# Fitting a helical minibinder to an HD domain-containing protein

A protein surface that mixes exposed hydrophobic side chains with carboxylates and open stretches of backbone poses an awkward problem: a partner has to cover the greasy parts without stranding polar groups away from water. The site here, on an HD domain-containing protein from the Solemya velum gill symbiont, was such a surface, and the binder was an 84-residue helical miniprotein.

Target sequence: MISIAQTNLQLYRQLIACRWSDRELKAARAAYELAMELFPCRFRSSGKPFVSHLVGTASVLAVCDFPPDVVIAGLLHAVYLQGDFLDGEKGITEKRRKFIAQKFGKRVEGAIAGYSKLPWDLSVVTKLLGTSTSLGELERKILAIRIANDIDDHLDCGMVLSNKTEKIEAGNGEPHPLSRLAIRNELQQLSELVDEVYADQYETELPDVLRSGKSVSFDIKSTNS

Starting binder: MSRVEEVRELLEREMRRRGEEELFDEVDRLVREGSEGDFLFFARLYFLKRSHPGRYPEDTLEAHVADLIAQVRRAARRRRRRRR

Predicted complex (target, then binder):
């Protein structure tokens, strides 16, 4: 079982174990500092702190041996759509893109922008599974970040505790669609992690008072306004 | 009794039973400076870590407290920049 970091200190130790250079570790620290600035007191609909989710996504990518540009893009994957830049704008803007590219480089920025532009649900995954065309390098990075995002959302009962109406789920007796998609695109370690994480049924192991909060009373977004 | 108070009583009882009262006191103190959301998520992690210890690094609970301290400090700086 691979341990997934939920805090910056834990992630940093994992990156050191992955033999990241001093320059790469400095970039990871700068990315985490930006995430802390852009997502203060923000929560996922599941109740998970937003920064913890970003760290967990990056940790999935790091433990699956993705290179630093992919891991850093994972740590920042939500900045355009969910980050608070205090500039009165929303979404992907040229000013925000220049800012990210100047701080982290075009490769990191391109992956974040690509992630932000890709719709993600079962119908998109099904179409990708039906396509015979192999993905290019950038598309594979975006796919990896999307799968890592979903892994982290599932890891702590997040998918069960959220009110999403459309979930990417396996059919009866079938491998998980994300695992199949990862295999087809040479993302073997991610596929193995999907199989491990999605085999677990966590929700019954939480005390009742923590499980009953799938509704409005567990919606942390309202407590941060 | 509010849901947060119910969770607090449950978490305090369980952490004291396991000799973790110092960590509980720190988390409880930080809730007054942070948010109820951070407290509720810490409680979720506490029980999940106990049932699935290999899923998270060994020091996850202590590291989360350290992160909460950092969040409180950053929120204070952000509030100052947004004032007036």
């Amino acid at each position: 079982m691979i341990s997934i970091a939920q805090t910056n200190l834990q992630l940093y130790r994992q990156l050191i174990a992955c033999r990241w250079s001093d320059r790469e570790l400095k970039a990871a620290r700068a990315a985490y500092e930006l995430a802390m600035e852009l997502f203060p007191c923000r929560f996922r609909s599941s109740g998970k702190p937003f920064v913890s989710h970003l760290v967990g996504t990056a940790s999935v990518l790091a433990v699956c041996d993705f290179p630093p540009d992919v891991v850093i893009a994972g740590l920042l994957h939500a900045v355009y759509l969910q980050g608070d830049f205090l500039d009165g704008e929303k979404g992907i803007t040229e000013k925000r893109r220049k800012f990210i590219a100047q701080k982290f480089g075009k490769r990191v920025e391109g992956a974040i922008a690509g992630y932000s532009k890709l719709p993600w649900d079962l119908s998109v995954v099904t179409k990708l599974l039906g396509t015979s065309t192999s993905l290019g390098e950038l598309e594979r990075k975006i796919l990896a970040i999307r799968i890592a995002n979903d892994i982290d959302d599932h890891l702590d009962c997040g998918m069960v505790l959220s009110n999403k109406t459309e979930k990417i789920e396996a059919g009866n007796g079938e491998p998980h669609p994300l695992s199949r998609l990862a295999i087809r695109n040479e993302l073997q370690q991610l596929s193995e992690l999907v199989d491990e994480v999605y085999a677990d049924q966590y929700e019954t192991e939480l005390p009742d008072v923590l499980r009953s909060g799938k509704s409005v009373s567990f919606d942390i977004k309202s407590t941060n306004s | 009794m509010s849901r947060v108070e119910e969770v607090r009583e449950l978490l305090e009882r369980e952490m004291r039973r396991r000799g973790e009262e110092e960590l509980f006191d720190e988390v409880d103190r930080l809730v007054r400076e942070g948010s109820e959301g951070d407290f509720l998520f810490f409680a979720r992690l506490y029980f999940l870590k106990r049932s699935h210890p290999g899923r998270y690094p060994e020091d996850t609970l202590e590291a989360h407290v350290a992160d909460l301290i950092a969040q409180v400090r950053r929120a204070a700086r952000r509030r100052r920049r947004r004032r007036r």

All structures and outcomes were computed rather than measured, with each mutant's effect inferred from its predicted interface. Throughout, the replaced residues are the binder's, and the partners they touch are the target's.

## 1. S35T and R74V

The binder's loop residue S35 grazed target F43, while R74, on helix 4, paired with E33 and lay against M36. The predicted binding call for S35T with R74V was a gain, and both were carried forward.

T35 settled against F43, and V74 traded the salt bridge for packing on E37 and P40. Both branched side chains plausibly improved the nonpolar fit, though their contributions could not be separated.

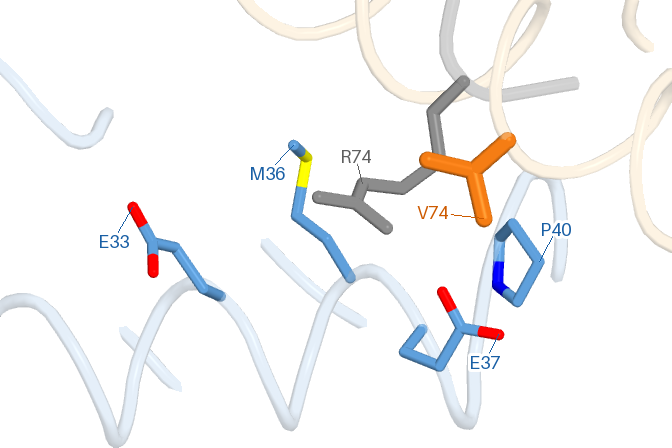
R74V beside target E33, M36, E37 and P40, with the old side chain gray, the new one orange and target residues blue. These views use one predicted model apiece and draw its polar contacts as dashes; the text follows the consensus of the predictions, so the two can differ.

## 2. R3Y, R55E and D67W

R3, on helix 1, touched target V216, and loop residue R55 formed a salt bridge with D200. On helix 4, D67 met T7 and hydrogen-bonded to Y32 and the N8 backbone. With these replacements engineered in, the target was predicted to find the binder a far looser partner.

The mutant could not be placed reliably and was dropped. Facing D200 with another carboxylate may have hurt, as may forcing tryptophan into a polar niche.

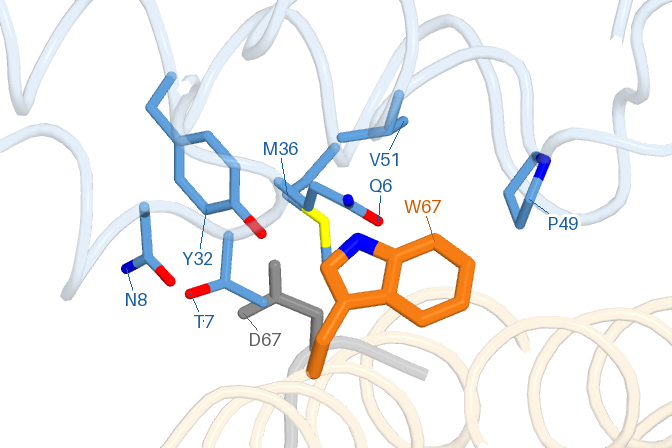
D67W with target Q6, T7, N8, Y32 and M36.

## 3. F41L and R82I

F41, on helix 3, covered target G47, K48 and P49, and R82, near the end of helix 4, paired with D84. In the model, F41L with R82I appeared to leave the binder worse at binding, so neither was kept.

The binder shifted, with L41 against F43 and G47 and I82 lacking a steady partner. Binder R44 also lost its hydrogen bonds to the S46 and D156 backbones, suggesting that the flat ring had helped seat helix 3.

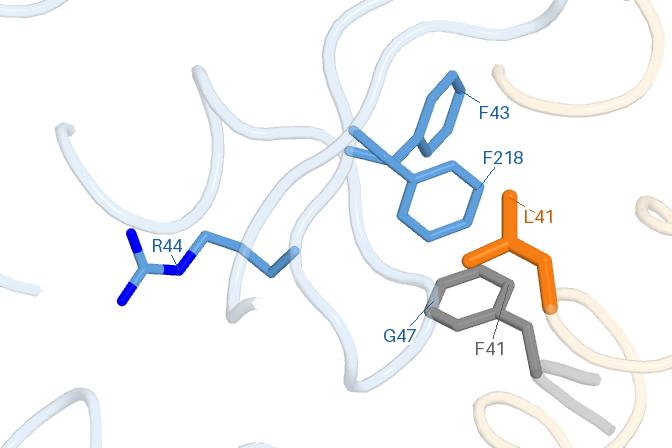
F41L near target F43, G47 and F218, with the old binder laid onto the new pose.

## 4. L45N and Y56R

L45, on helix 3, and Y56, in the following loop, both rested on target D156, the tyrosine also hydrogen-bonding to it. The pair was a large predicted loss for binding and was discarded.

N45 met K48, and R56 formed salt bridges with D152 and D156 but came close to the positive K48. The pose moved and binder R44 released the D156 backbone. Repulsion and displacement may have outweighed the new ion pairs.

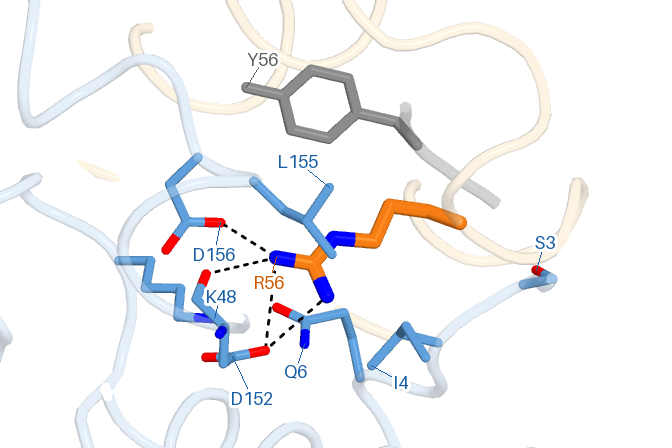
Y56R among target Q6, K48, D152, L155 and D156, with the old binder laid onto the new pose.

## 5. A70K and R78E

On helix 4, A70 only brushed target M36. R78 bound E37 and D84 through both their carboxylates and their backbones, and lay across P40 and L86. Relative to the best design so far, these replacements made the modelled interaction much weaker, and they were set aside.

K70 still hardly reached M36, and E78 retained only P40. Reversing a charge between two target acids seemed the likelier cause.

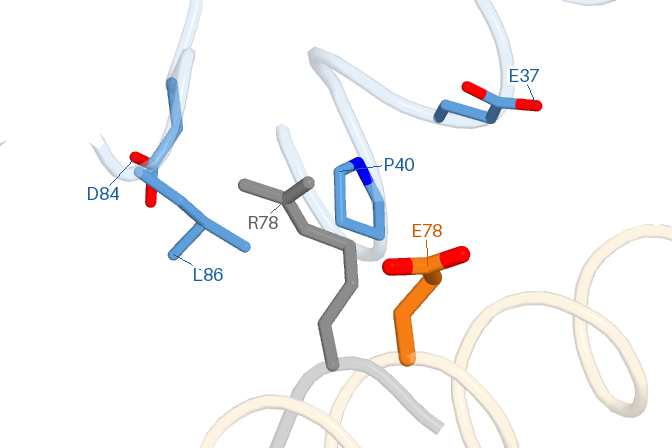
R78E with target E37, P40, D84 and L86.

## 6. A43K and R55V

A43, on helix 3, sat against target L210, and R55 paired with D200. The predicted affinity conferred by A43K with R55V trailed far behind that of the best design so far.

No dependable pose emerged, and neither was retained. Valine could not supply the salt bridge, and lysine presumably suited a close hydrophobic contact poorly.

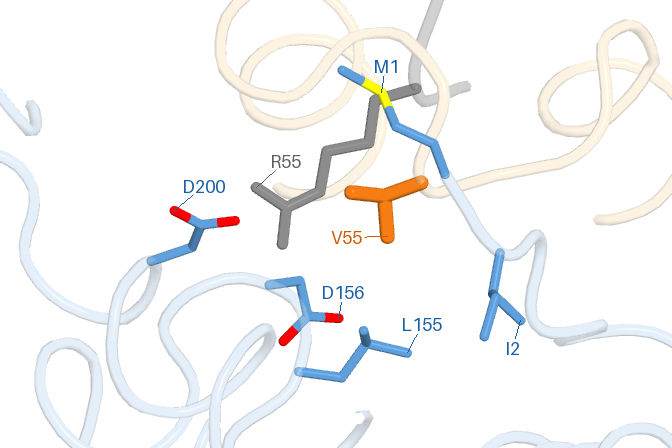
R55V with target M1, I2, L155, D156 and D200.

## 7. R3L and H64S

R3 contacted target V216, while H64, on helix 4, leaned on Q6 and T7. The computed binding call for this mutant was a large loss, and it went no further.

L3 touched K214 instead, and S64 scarcely reached T7. Farther away, binder L45 lost its packing on D156 and Y56 its hydrogen bond there. Other contacts formed, however, and the size of the loss had no clear explanation.

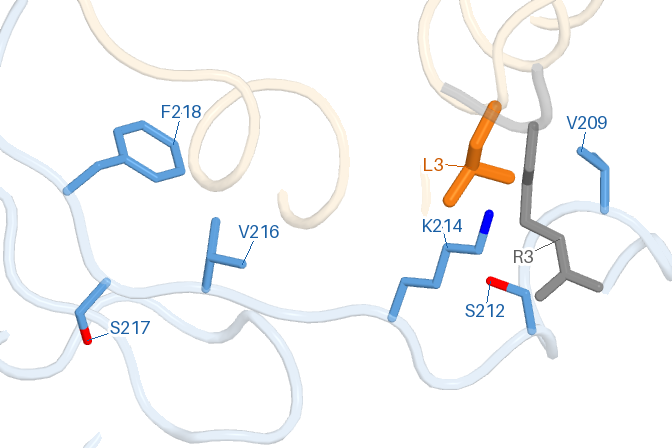
R3L near target V209, S212, K214, V216 and F218.

## 8. H64V, D67Q and Q71S

Along helix 4, H64 touched target Q6 and T7, and D67 engaged T7, N8 and Y32. Q71 lay against M36 and V51 and bonded to the C41 backbone. With all three replacements built in, the target was expected to find the binder a tighter partner, and this became the best design so far.

Q67 hydrogen-bonded to Y32, S52 and the Q6 backbone, S71 preserved the C41 bond, and V64 made only glancing contact. Binder R44 also regained a salt bridge with D156. An amide, able to both donate and accept, probably suited the niche at 67, although it was never tested alone.

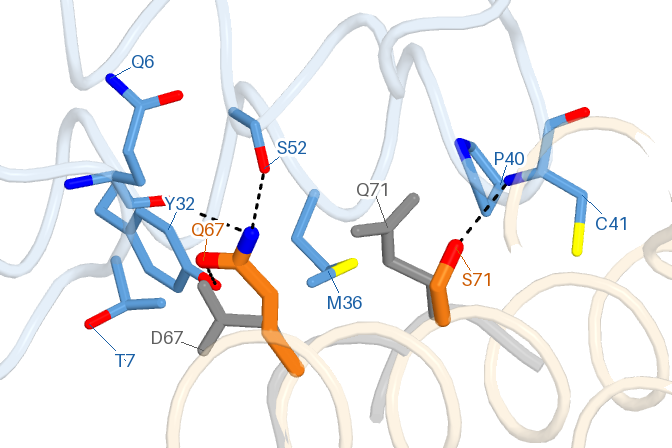
D67Q and Q71S with target Q6, T7, Y32, M36, C41 and S52.

## 9. R44W and S51D

From helix 3, R44 paired with target D156, bonded to the S46 and D156 backbones and touched L206, while S51 rested on E205. As modelled, these replacements appeared to leave the binder much worse at binding, and both were dropped.

W44 packed broadly against D156, C157, L161, L206 and L210, and D51 hydrogen-bonded to T204 and the E205 backbone. The added packing apparently could not repay the loss of arginine's polar network, and an acid beside E205 may have cost more still.

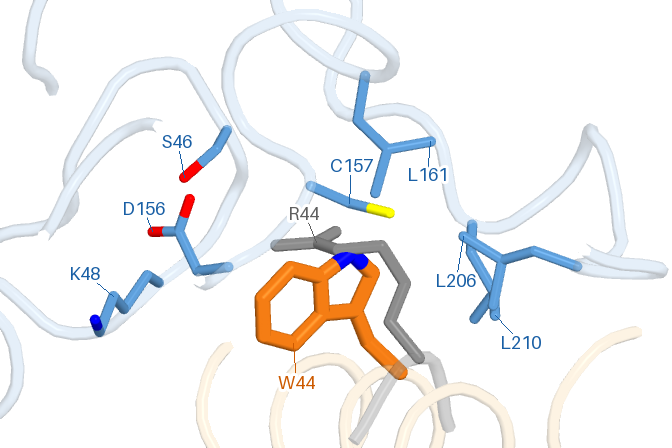
R44W among target S46, D156, C157, L161, L206 and L210.

## 10. F41I, R55Q and V74A

F41 covered target G47 through P49, along with D156, and V74 touched M36, E37 and P40. R55 now paired with D200, lay along M1 and L155, and bonded to the I4 and L155 backbones. The combination was a large computed loss for binding and was not kept.

There was no trustworthy pose to inspect. Giving up a ring, a charge and some nonpolar bulk may have loosened several patches at once.

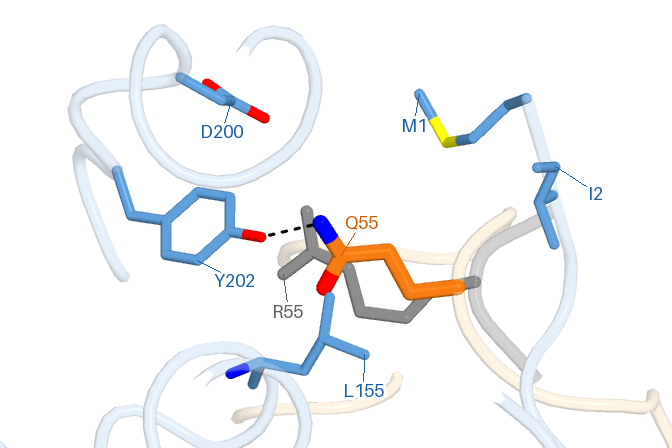
R55Q with target M1, I2, L155, D200 and Y202.

## 11. F41Q and R44E

F41 and R44, a helical turn apart, both engaged target D156 and the loop spanning S46 to P49. Compared with the best design so far, this pair made the predicted interaction far weaker, so it was discarded.

The binding mode was left uncertain. Glutamate would be expected to repel D156 and could not donate to backbone carbonyls, while glutamine lacked the ring's broad nonpolar face.

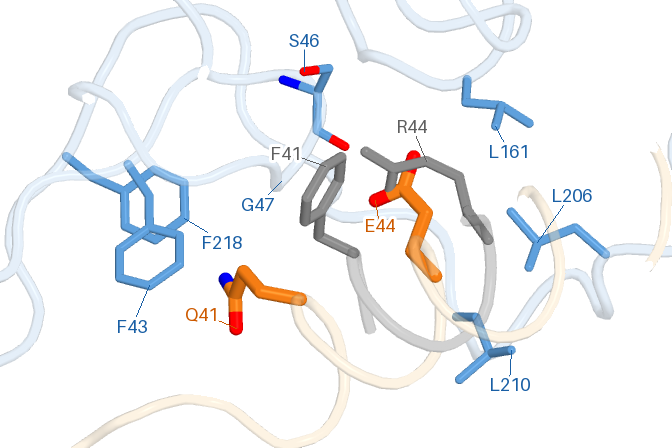
R44E and F41Q with target F43, S46, G47, L161, L206 and L210.

## 12. R55M, Q67M and R78L

R55 paired with target D200, Q67 hydrogen-bonded to Q6, Y32 and S52, and R78 bridged E37 and D84. The mutant's expected affinity fell well short of that of the best design so far, which stayed in place.

M55 kept the I4 backbone bond and L155 packing, M67 touched T7 and S52, and L78 touched P40. Each still reached the target, so the missing salt bridges and side-chain hydrogen bonds were the probable cost.

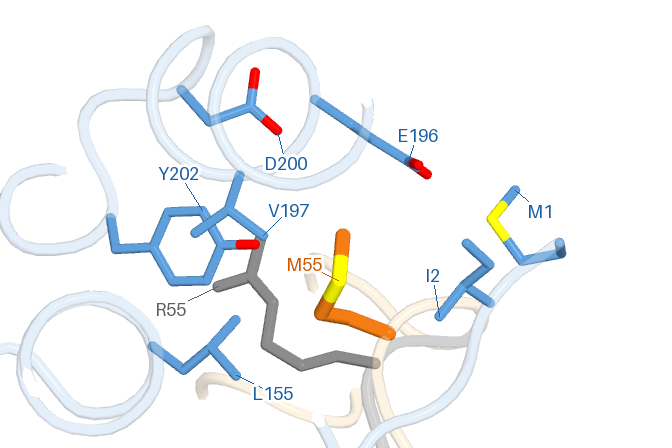
R55M near target M1, L155, E196, D200 and Y202.

## 13. Y56Q and R77Q

Y56 lay against target Q6 and L155 and bonded to the D156 backbone, while R77, on helix 4, paired with E37. The predicted call was a large loss of binding, and neither replacement survived.

Q56 kept Q6 and hydrogen-bonded to D156 but left L155, and Q77 found no lasting partner. Binder R44 also lost its salt bridge and hydrogen bond to D156, hinting that the tyrosine had helped organize that region.

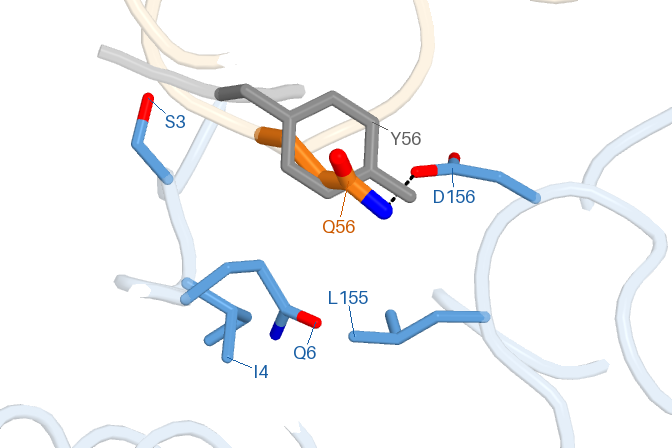
Y56Q with target S3, I4, Q6, L155 and D156.

## 14. R44Q, R55S and V74A

R44 and R55 formed salt bridges with target D156 and D200 respectively, and V74 nestled against M36, E37 and P40. Carrying these replacements, the binder was predicted to be a much looser partner, and the mutant was dropped.

Q44 bonded to the S46 and L210 backbones, S55 made backbone bonds with I4 and D156, and A74 merely skimmed M36. Neutral hydrogen bonds seemed a poor substitute for the ion pairs, though lost packing may also have mattered.

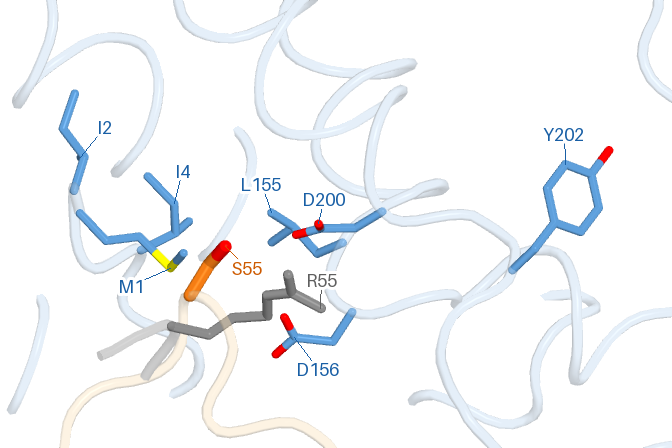
R55S with target M1, I4, L155, D156 and D200.

## 15. D38R, A43R and R55K

On helix 3, D38 lightly touched target F43 and G47, and A43 abutted L210. R55 engaged M1, I4, L155 and D200. In the model, the trio appeared to leave the binder far worse at binding, and none was carried on.

The binder moved, and R38 had no steady contact. R43 bonded to the L161 and L210 backbones, while K55 held D200 but lost L155. Binder V7 and L10 came off V209 and P207, perhaps because the bulk at 43 pushed helix 1 away.

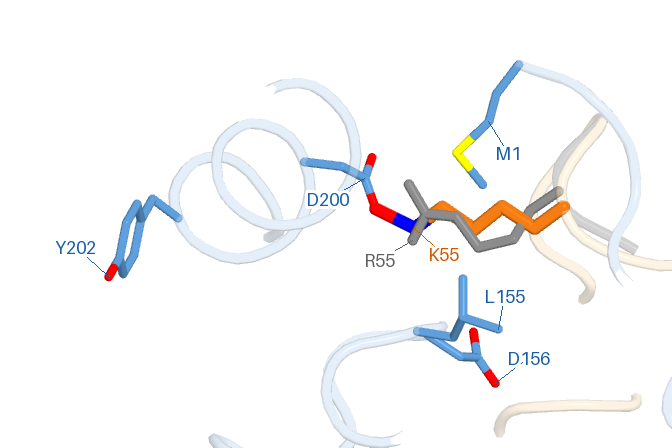
R55K with target M1, L155, D156, D200 and Y202.

## 16. L40E, F47L and Y56R

On helix 3, L40 touched target F218 and F47 covered P207 and L210, while Y56 engaged Q6, L155 and D156. Together the replacements were a large loss for modelled binding and were rejected.

No convincing placement was found. Introducing charges at packing positions while shrinking F47 probably eroded the hydrophobic fit.

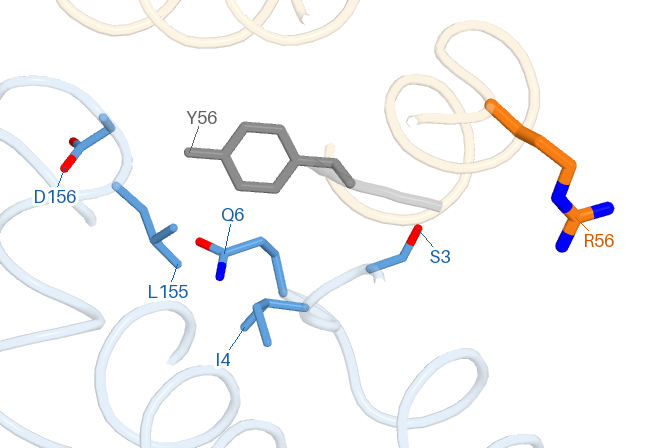
Y56R near target Q6, L155 and D156, with the mutant laid onto the earlier design's pose.

## 17. G37Q and A70R

G37, on helix 3, barely reached target F43 and I220, and A70 had no consistent partner. Relative to the best design so far, this pair made the predicted interaction stronger, and both were adopted.

Q37 lay against F43, while R70 packed on M36 and paired with E33, the acid that binder R74 had once held. Both seemed to use vacant space with little disturbance, and either could have supplied the gain.

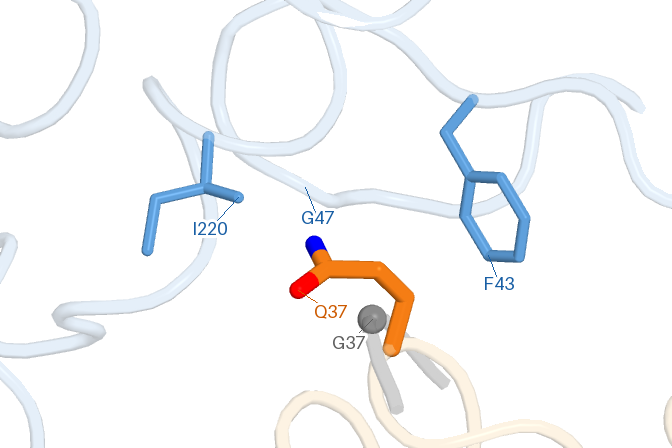
G37Q with target F43, G47 and I220.

## 18. E6L, Q37W and R77P

E6, on helix 1, rested on target V209, Q37 touched F43, and R77 paired with E37. The computed affinity conferred by these replacements trailed that of the best design so far, and they were not kept.

L6 stayed on V209, and W37 spread over F43, G47, S212, K214, F218 and I220. However, the pose shifted, P77 lost E37, and binder R44 released the D156 backbone. The indole may have displaced the binder, or proline may have distorted helix 4.

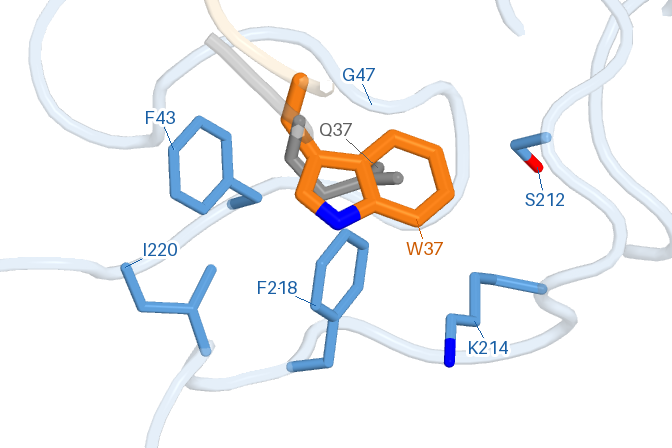
Q37W among target F43, G47, S212, K214, F218 and I220.

## What this target wants from a binder

The best design overall was mutant 17, carrying S35T, G37Q, H64V, D67Q, A70R, Q71S and R74V. Its interface was confidently modelled, and its predicted binding was far better than that of the starting design.

Final binder: MSRVEEVRELLEREMRRRGEEELFDEVDRLVREGTEQDFLFFARLYFLKRSHPGRYPEDTLEAVVAQLIRSVRVAARRRRRRRR

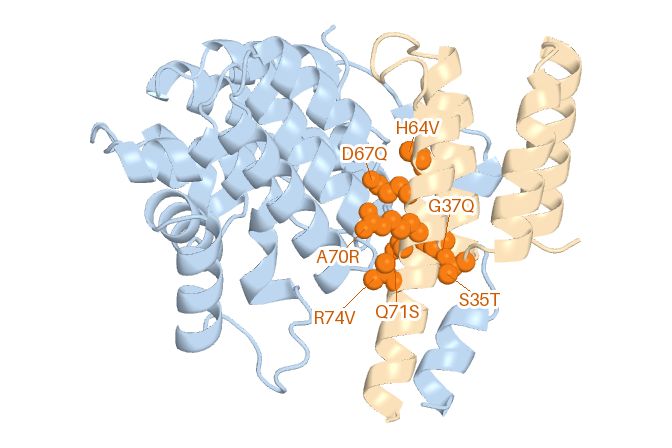
The final complex, with the target pale blue, the binder pale orange and side chains that differ from the start as orange spheres.

The predictions favored binder arginines facing target acids: R44 at D156, R55 at D200, R70 at E33, R77 at E37, and R78 between E37 and D84. Several also packed or bonded to backbone, so they probably offered more than charge. Because every mutant combined replacements, these preferences remained inferences.

Elsewhere the predictions favored aromatic rings at binder 41 and 56, against target K48 and P49 and against Q6 and L155 respectively. Nonpolar V7, L10, A43 and F47 covered the target's P207, V209 and L210. On helix 4, the preferred combination was an amide at 67, a small serine at 71 and a valine at 74.

The predictions argued against neutralizing or reversing the salt-bridging arginines, exchanging polar networks for hydrophobic bulk, and putting long cations at binder 43 or 56. Every mutant that shifted the pose fared worse, even with attractive new contacts. The modelled gains came from refitting helix 4 and the residues facing target F43 while leaving the central contacts largely in place.